Scientist: One tyrosine on our target, the archaeal transcription termination protein NusA, sits in a loop with binder side chains gathered around it. Here are the sequences.

Target: MKLGEITLDTRSLDLIQLFEKSVGLPVKDVMETEDVIFYVLEKGGTYKLFTSDDKKRALDRIKESMKKRINVLDYSPEPEQFFRNLFYRYKVVSLNITAGESGYVVNVKVDPNYKASAIGKEAKNLKTAMLLAKRHFTIARLYIE

Starting minibinder, 63 residues: MNKKLQKIFEEVGKDPDYSAEELEAILEQVYELMDNGEIDDDDDNMIAAIVNMANEKIKKKKK

A model of the two together, with the target as the first chain:
Amino acid sequence: MKLGEITLDTRSLDLIQLFEKSVGLPVKDVMETEDVIFYVLEKGGTYKLFTSDDKKRALDRIKESMKKRINVLDYSPEPEQFFRNLFYRYKVVSLNITAGESGYVVNVKVDPNYKASAIGKEAKNLKTAMLLAKRHFTIARLYIE
Amino acid sequence: MNKKLQKIFEEVGKDPDYSAEELEAILEQVYELMDNGEIDDDDDNMIAAIVNMANEKIKKKKK
């Protein structure tokens, strides 16, 4: 359960193990929110998932077991690509990422019709995106315009 | 499962040589399905697969 000096969440490790055993694809990260479990797969994982009927059925079994929405996305070591992967359901027009003193400053421009949903009620979706991205990159600020 | 979305997934996965512009147009088709209410919650993860794959291909083609 412990990695180095920090105790990892047992729940998160269990969620990773379940996915890897059932679906048979490597998991880079998992983050559970009140409404959704996000699985960050290794690059190309979502493609491999959806080309296999067995893997799709395993995912469906996990969805039924958890009684919670499950979102999958591919990891990228390139921050711009990671944010494009994360914002897949919003029509991203452009991304601008600059390195500041405290980390990356990320500006995501979305089609105006998607801006409200990308931010979410009480900025819930924006906050969730920030929490997930900060697990992988040093992000100072995230803006949706 | 939306049949149009499944077809898009298969075409993007098989495509050896779509241009960046063609891939962007394919993404527009996905967002049009979403705008038209033709997508439900069960389709969300396939959308992720299509968009993640298409964006990676677009990046490679634009260098």
């Amino acid at each position: 359960m412990k990695l180095g000096e920090i105790t990892l969440d047992t729940r998160s490790l269990d969620l990773i193990q379940l996915f890897e055993k059932s679906v048979g694809l490597p998991v880079k990260d998992v983050m559970e929110t009140e409404d959704v479990i996000f699985y960050v797969l290794e690059k190309g994982g979502t493609y491999k998932l959806f080309t296999s009927d067995d893997k799709k059925r395993a995912l469906d079994r996990i969805k039924e077991s958890m009684k919670k929405r499950i979102n999958v996305l591919d990891y990228s070591p390139e921050p711009e690509q990671f944010f494009r992967n994360l914002f897949y359901r919003y029509k991203v027009v452009s991304l601008n990422i600059t390195a500041g003193e405290s980390g990356y400053v990320v500006n995501v421009k979305v089609d105006p019709n998607y801006k409200a949903s990308a931010i979410g009620k009480e900025a819930k979706n924006l906050k969730t995106a920030m929490l997930l991205a900060k697990r992988h990159f040093t992000i100072a600020r995230l803006y949706i315009e | 499962m939306n049949k149009k979305l499944q077809k898009i997934f298969e075409e993007v996965g098989k495509d050896p040589d779509y241009s960046a512009e063609e891939l962007e147009a394919i993404l527009e088709q996905v967002y049009e399905l979403m705008d038209n209410g033709e997508i439900d919650d069960d389709d969300d993860n396939m959308i992720a697969a299509i968009v993640n794959m298409a964006n990676e291909k677009i990046k490679k083609k634009k260098k």

Colleague: That is the target's Y88, which meets the binder's third helix. All structures and binding effects here are computer predictions, not measurements. Each trial is compared with the template, the best design up to that point.

Scientist: The first trial changes F to N at position 9, V to W at 51 and E to Q at 56. What does that do to binding?

Colleague: It greatly weakens predicted binding. In the template, F9 lies against the target's Y47, F50 and T51, V51 touches Y88, and E56 forms a salt bridge with K43. The variant cannot be placed reliably, so its contacts are unknown. Lost aromatic packing or crowding by tryptophan could be responsible.

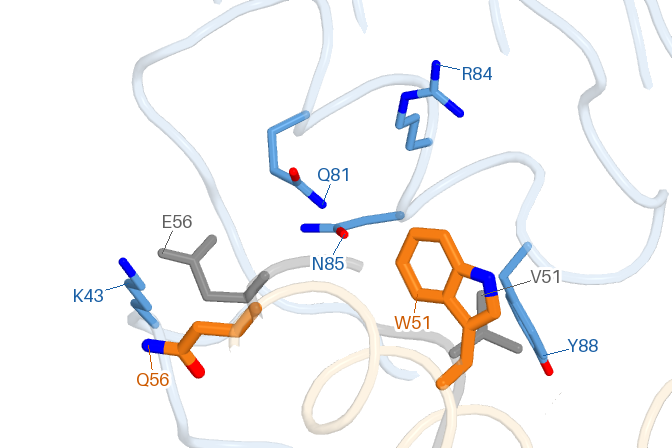
V to W at position 51 and E to Q at 56 near target K43 and Y88, with old side chains gray, new ones orange and target residues blue. Each close-up shows one of several predicted models, with close polar atoms joined by dashes; only those that persist from model to model count as bonds in the text.

Scientist: Do E to G at position 28, M to V at 46 and I to A at 47 reduce affinity?

Colleague: Yes, predicted affinity falls sharply. Glycine gives up the salt bridge to the target's K91. The smaller V46 and A47 still reach the target's F50 and Y88, but perhaps fill the space less well. The binder's N52 also loses its backbone hydrogen bonds to target D74 and N85.

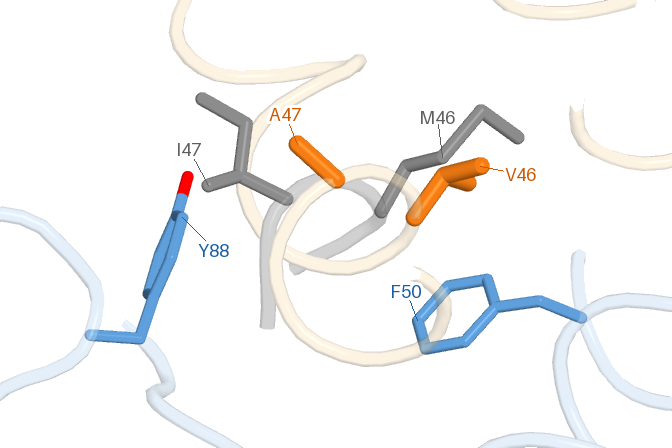
M to V at position 46 and I to A at 47, with target F50 and Y88.

Scientist: Judge F to M at position 9, N to Q at 55 and K to R at 59. Does binding drop?

Colleague: Yes, steeply, in the prediction. Of phenylalanine's three target partners, methionine keeps only F50. Q55 stays against the target's R84, but the backbone hydrogen bond to Q81 goes. R59 keeps the salt bridge to target E78 and adds one to E80, though it nears the positive R84. Reduced packing at 9 is one plausible cause.

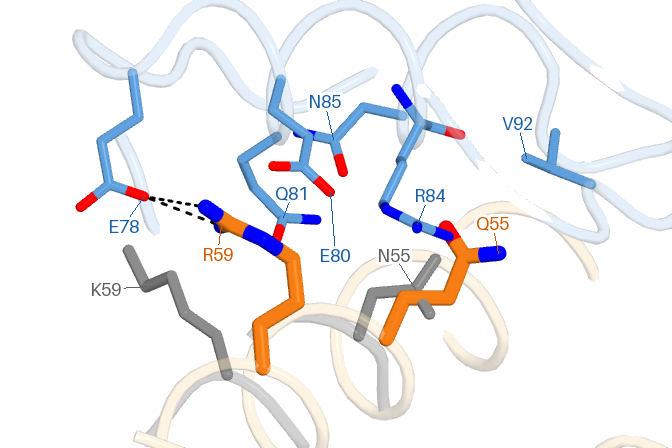
N to Q at position 55 and K to R at 59, with target E78, E80, Q81 and R84.

Scientist: If we swap in F to S at position 9 and A to L at 49, does the binder hold on differently?

Colleague: Yes, it is expected to lose much of its hold. No dependable bound structure emerges. Serine cannot cover the surface that phenylalanine did, and leucine may be too large where alanine rests against the target's T46.

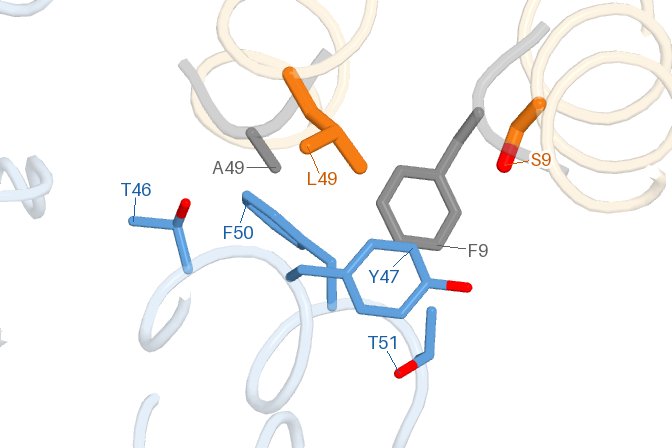
F to S at position 9 and A to L at 49, with target T46, Y47, F50 and T51.

Scientist: Are M to L at position 46 and N to I at 52 predicted to improve on the template?

Colleague: Yes, they are an improvement, and both carry forward. Leucine takes over methionine's contact with the target's F50. Asparagine at 52 hydrogen-bonded to the backbone of target D74 and N85; isoleucine instead nestles against both and reaches L73. The added nonpolar packing may outweigh the lost bonds, though neither substitution appears alone.

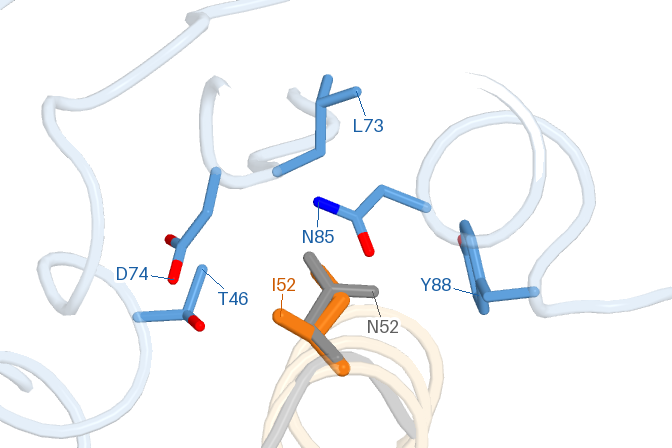
N to I at position 52, with target L73, D74 and N85.

Scientist: Would it bind better or worse after K to P at position 3, M to I at 34 and K to Q at 63?

Colleague: Better, by prediction, so all three join the template. Binder positions 3 and 63 have no lasting target contact before or after, and I34 leans on the target's R89 as methionine did. Elsewhere, the binder's Y31 gains a hydrogen bond to the backbone of target Y90, while D44 lets go of Y88. These contacts don't clearly explain the gain.

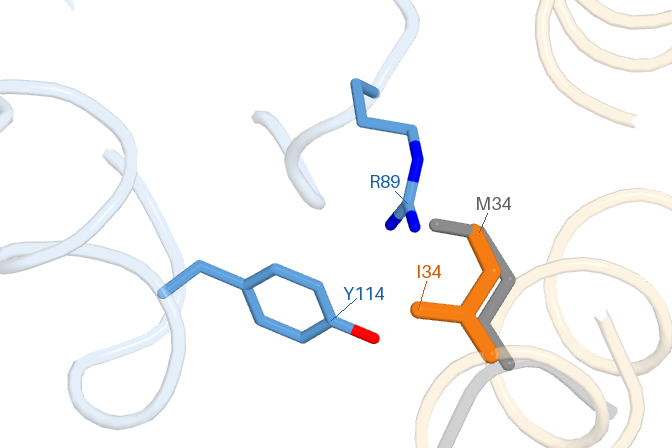
M to I at position 34, with target R89 and Y114.

Scientist: What do F to W at position 9 and L to A at 46 do to binding?

Colleague: They weaken modelled binding considerably. Tryptophan keeps the target's Y47, F50 and T51 as partners, but alanine only grazes F50, where leucine packed. Leaving that ring less covered may be costly, although the bulkier tryptophan could contribute too.

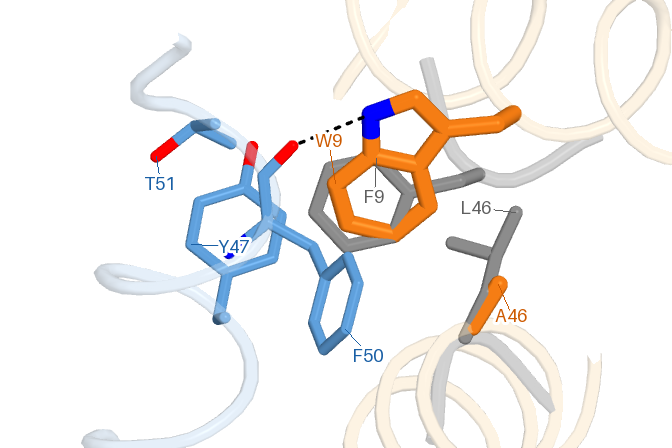
F to W at position 9 and L to A at 46, with target Y47, F50 and T51.

Scientist: Do N to D at position 45 and I to L at 52 lower affinity?

Colleague: Yes, computed affinity is far lower. N45 hydrogen-bonds to the backbone of the target's I70 and V72. Aspartate, whose side chain cannot donate a hydrogen bond, keeps only the V72 bond, while gaining a salt bridge to target K63. Leucine keeps target D74 but trades L73 and N85 for Q81, so branching may matter there.

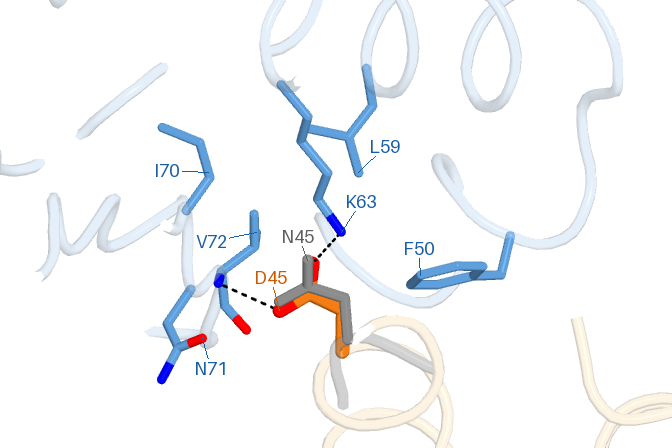
N to D at position 45, with target K63, I70 and V72.

Scientist: Does binding drop with D to S at position 35, D to N at 42 and L to Y at 46?

Colleague: Yes, a large drop is predicted. Serine loses aspartate's hydrogen bond to the target's Y114 and hardly meets it. Position 42 loses only a faint contact with target K63. Tyrosine keeps the target's F50 and extends to its K56, so reaching further is no guarantee of a gain.

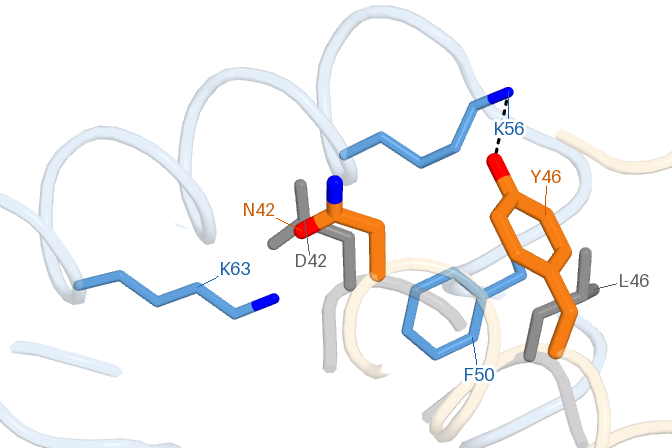
D to N at position 42 and L to Y at 46, with target F50, K56 and K63.

Scientist: With Q to E at position 6 and K to R at 59, is the hold any different?

Colleague: Not really; it is predicted to be much the same, and the template stays. Position 6 loses a glancing contact with the target's K56. Arginine keeps target Q81, but drops the E78 salt bridge and approaches the positive K43. That bridge seems dispensable here.

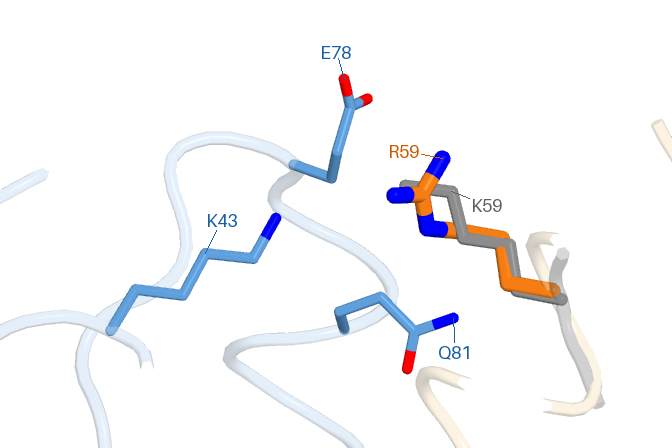
K to R at position 59, with target K43, E78 and Q81.

Scientist: Are E to L at position 28 and Y to W at 31 a predicted improvement?

Colleague: No, they come out roughly equal and are not kept. Leucine gives up the salt bridge to the target's K91. Tryptophan loses tyrosine's hydrogen bonds to the backbone of target Y88 and Y90, but lies against R89, Y90, K91 and Y114. Broad ring packing may make up for the missing polar contacts.

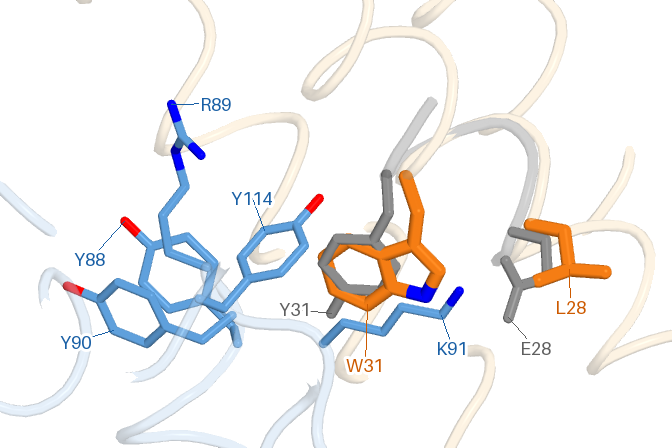
E to L at position 28 and Y to W at 31, with target Y88, R89, Y90, K91 and Y114.

Scientist: Is binding better or worse after Y to N at position 31, E to A at 56 and K to E at 59?

Colleague: Much worse, the predictions say. Asparagine touches only the target's K91, leaving Y90 and Y114. The salt bridges to target K43 and E78 also go, and E59 brings negative charge where lysine paired with an acid. Since the E78 bridge seemed dispensable earlier, the missing ring is a stronger suspect.

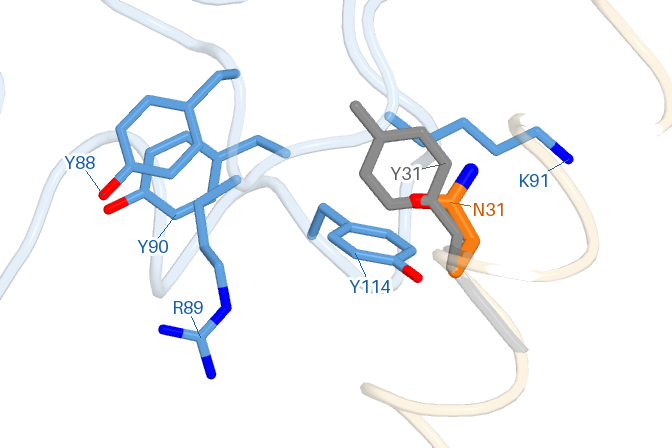
Y to N at position 31, with target Y88, Y90, K91 and Y114.

Scientist: What happens to binding with Y to S at position 31, L to F at 46 and E to A at 56?

Colleague: Predicted binding is far weaker. Serine likewise keeps only the target's K91, while phenylalanine still meets its F50. Both small replacements at 31 fare badly where tryptophan was tolerated, suggesting a need for a ring. However, both come with alanine at 56, which forfeits the salt bridge to target K43.

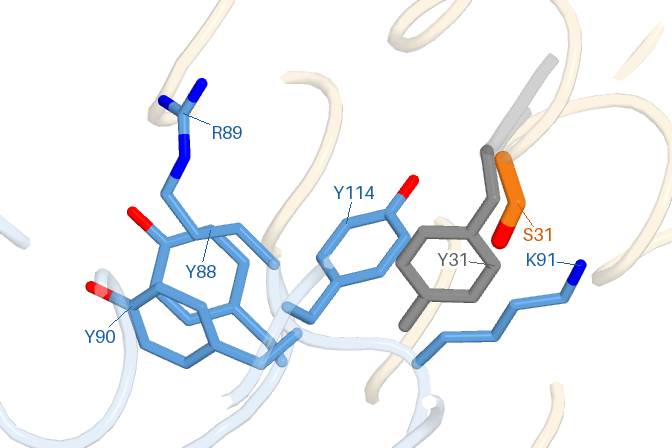
Y to S at position 31, with target Y88, Y90, K91 and Y114.

Scientist: Do V to A at position 51 and N to L at 55 reduce affinity?

Colleague: Yes, they reduce predicted affinity. Alanine still touches the target's Y88 and leucine its R84, so the partners alone don't explain it. Alanine may cover the ring less fully, and the binder's I34 also slips off target R89.

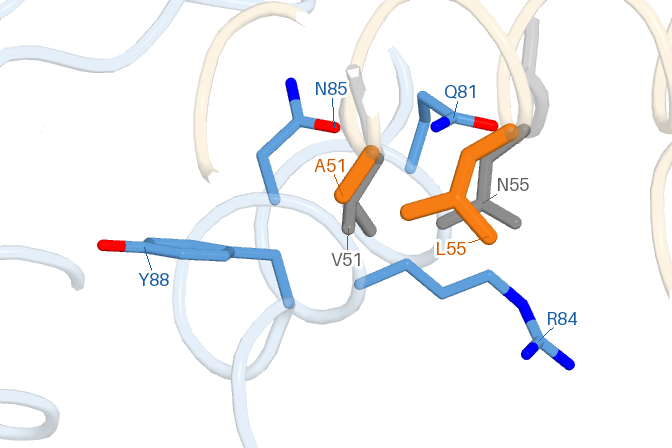
V to A at position 51 and N to L at 55, with target R84 and Y88.

Scientist: Judge I to Y at position 34, D to W at 44 and M to I at 53. Does binding fall?

Colleague: Yes, heavily, as modelled. Y34 moves from the target's R89 to Y114. W44 lies against Y88 and R89 but cannot form aspartate's salt bridge with the arginine. I53 scarcely reaches the target's Y47, which the longer methionine touched. Any of these could matter.

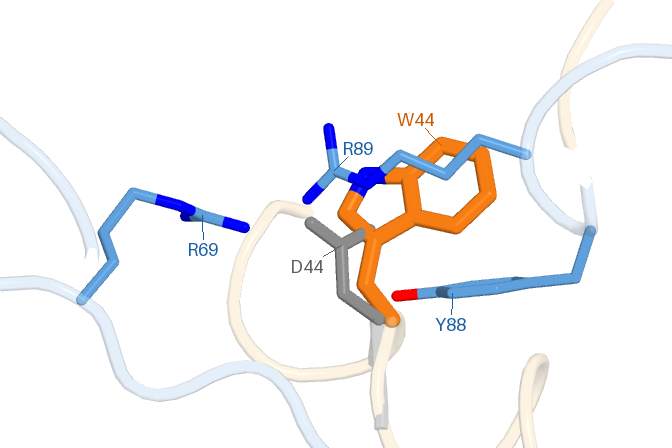
D to W at position 44, with target Y88 and R89.

Scientist: If we swap in D to Y at position 35, L to Y at 46 and I to M at 47, does the hold change?

Colleague: Yes, the expected hold is far looser. Y35 rests on the target's N113 and Y114 without aspartate's hydrogen bond, and M47 adds R89 to its Y88 contact. Tyrosine at 46 again reaches target K56, while the binder's F9 loses target Y47 and T51. The extra bulk may disturb that neighboring packing.

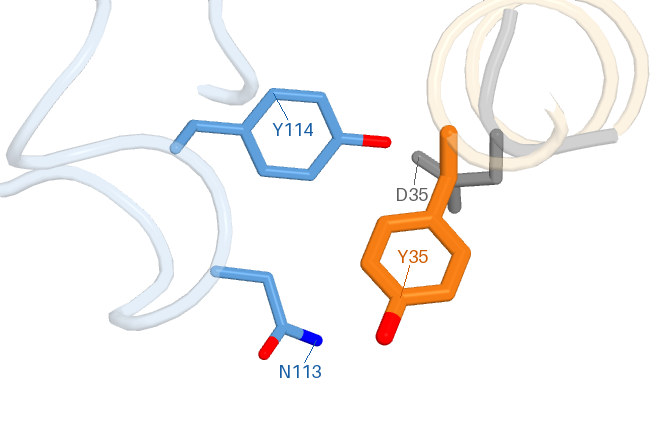
D to Y at position 35, with target N113 and Y114.

Scientist: Are F to Y at position 9, I to T at 47 and I to M at 52 predicted to beat the template?

Colleague: No, they are a long step backward. Y9 hydrogen-bonds to the backbone of the target's F50 and T51 but leaves its Y47. Threonine offers target Y88 a more polar surface than isoleucine did, and methionine keeps L73, D74 and N85. The binder's Y31 also loses target Y90. Poorer nonpolar packing is a possible explanation.

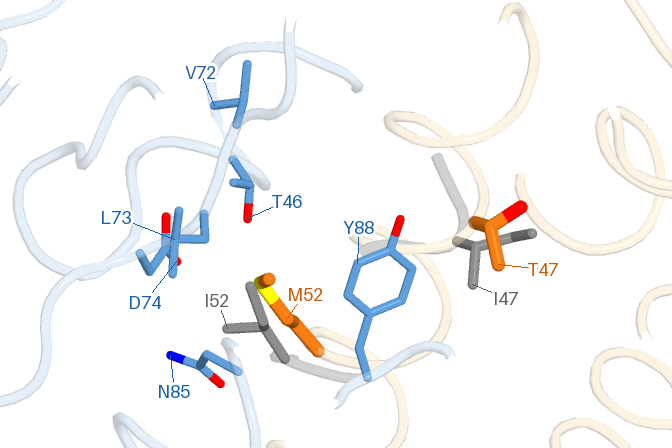
I to T at position 47 and I to M at 52, with target L73, D74, N85 and Y88.

Scientist: Which design is best overall?

Colleague: The one from the sixth trial, carrying P3, I34, L46, I52 and Q63. It is predicted to bind far better than the start, with a confidently modelled interface.

Final sequence: MNPKLQKIFEEVGKDPDYSAEELEAILEQVYELIDNGEIDDDDDNLIAAIVIMANEKIKKKKQ

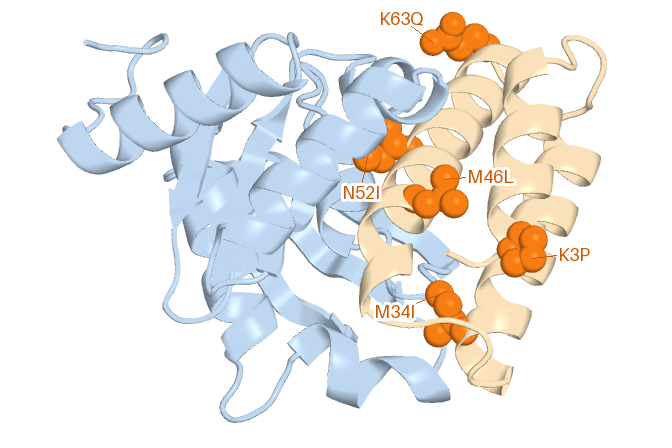
The final complex, with the target pale blue, the binder pale orange and side chains that differ from the start as orange spheres.

Scientist: So what does this target want from a binder?

Colleague: The predictions favor well-fitted nonpolar side chains: binder F9, L46 and M53 over the target's Y47 and F50, binder I47, A48 and V51 around its Y88, and binder I52 against its L73, D74 and N85. They also favor a large aromatic at binder position 31, beside the target's Y90, K91 and Y114.

Among polar contacts, they support keeping binder N45 for the backbone of target I70 and V72, D35 for Y114, D44 for R89 and E56 for K43. The salt bridges from binder positions 28 and 59 look more negotiable.

They argue against replacing F9, shrinking positions 31, 46, 47 or 51, and adding bulk at 46 or 49. Every trial combines substitutions, so each of these preferences remains an inference.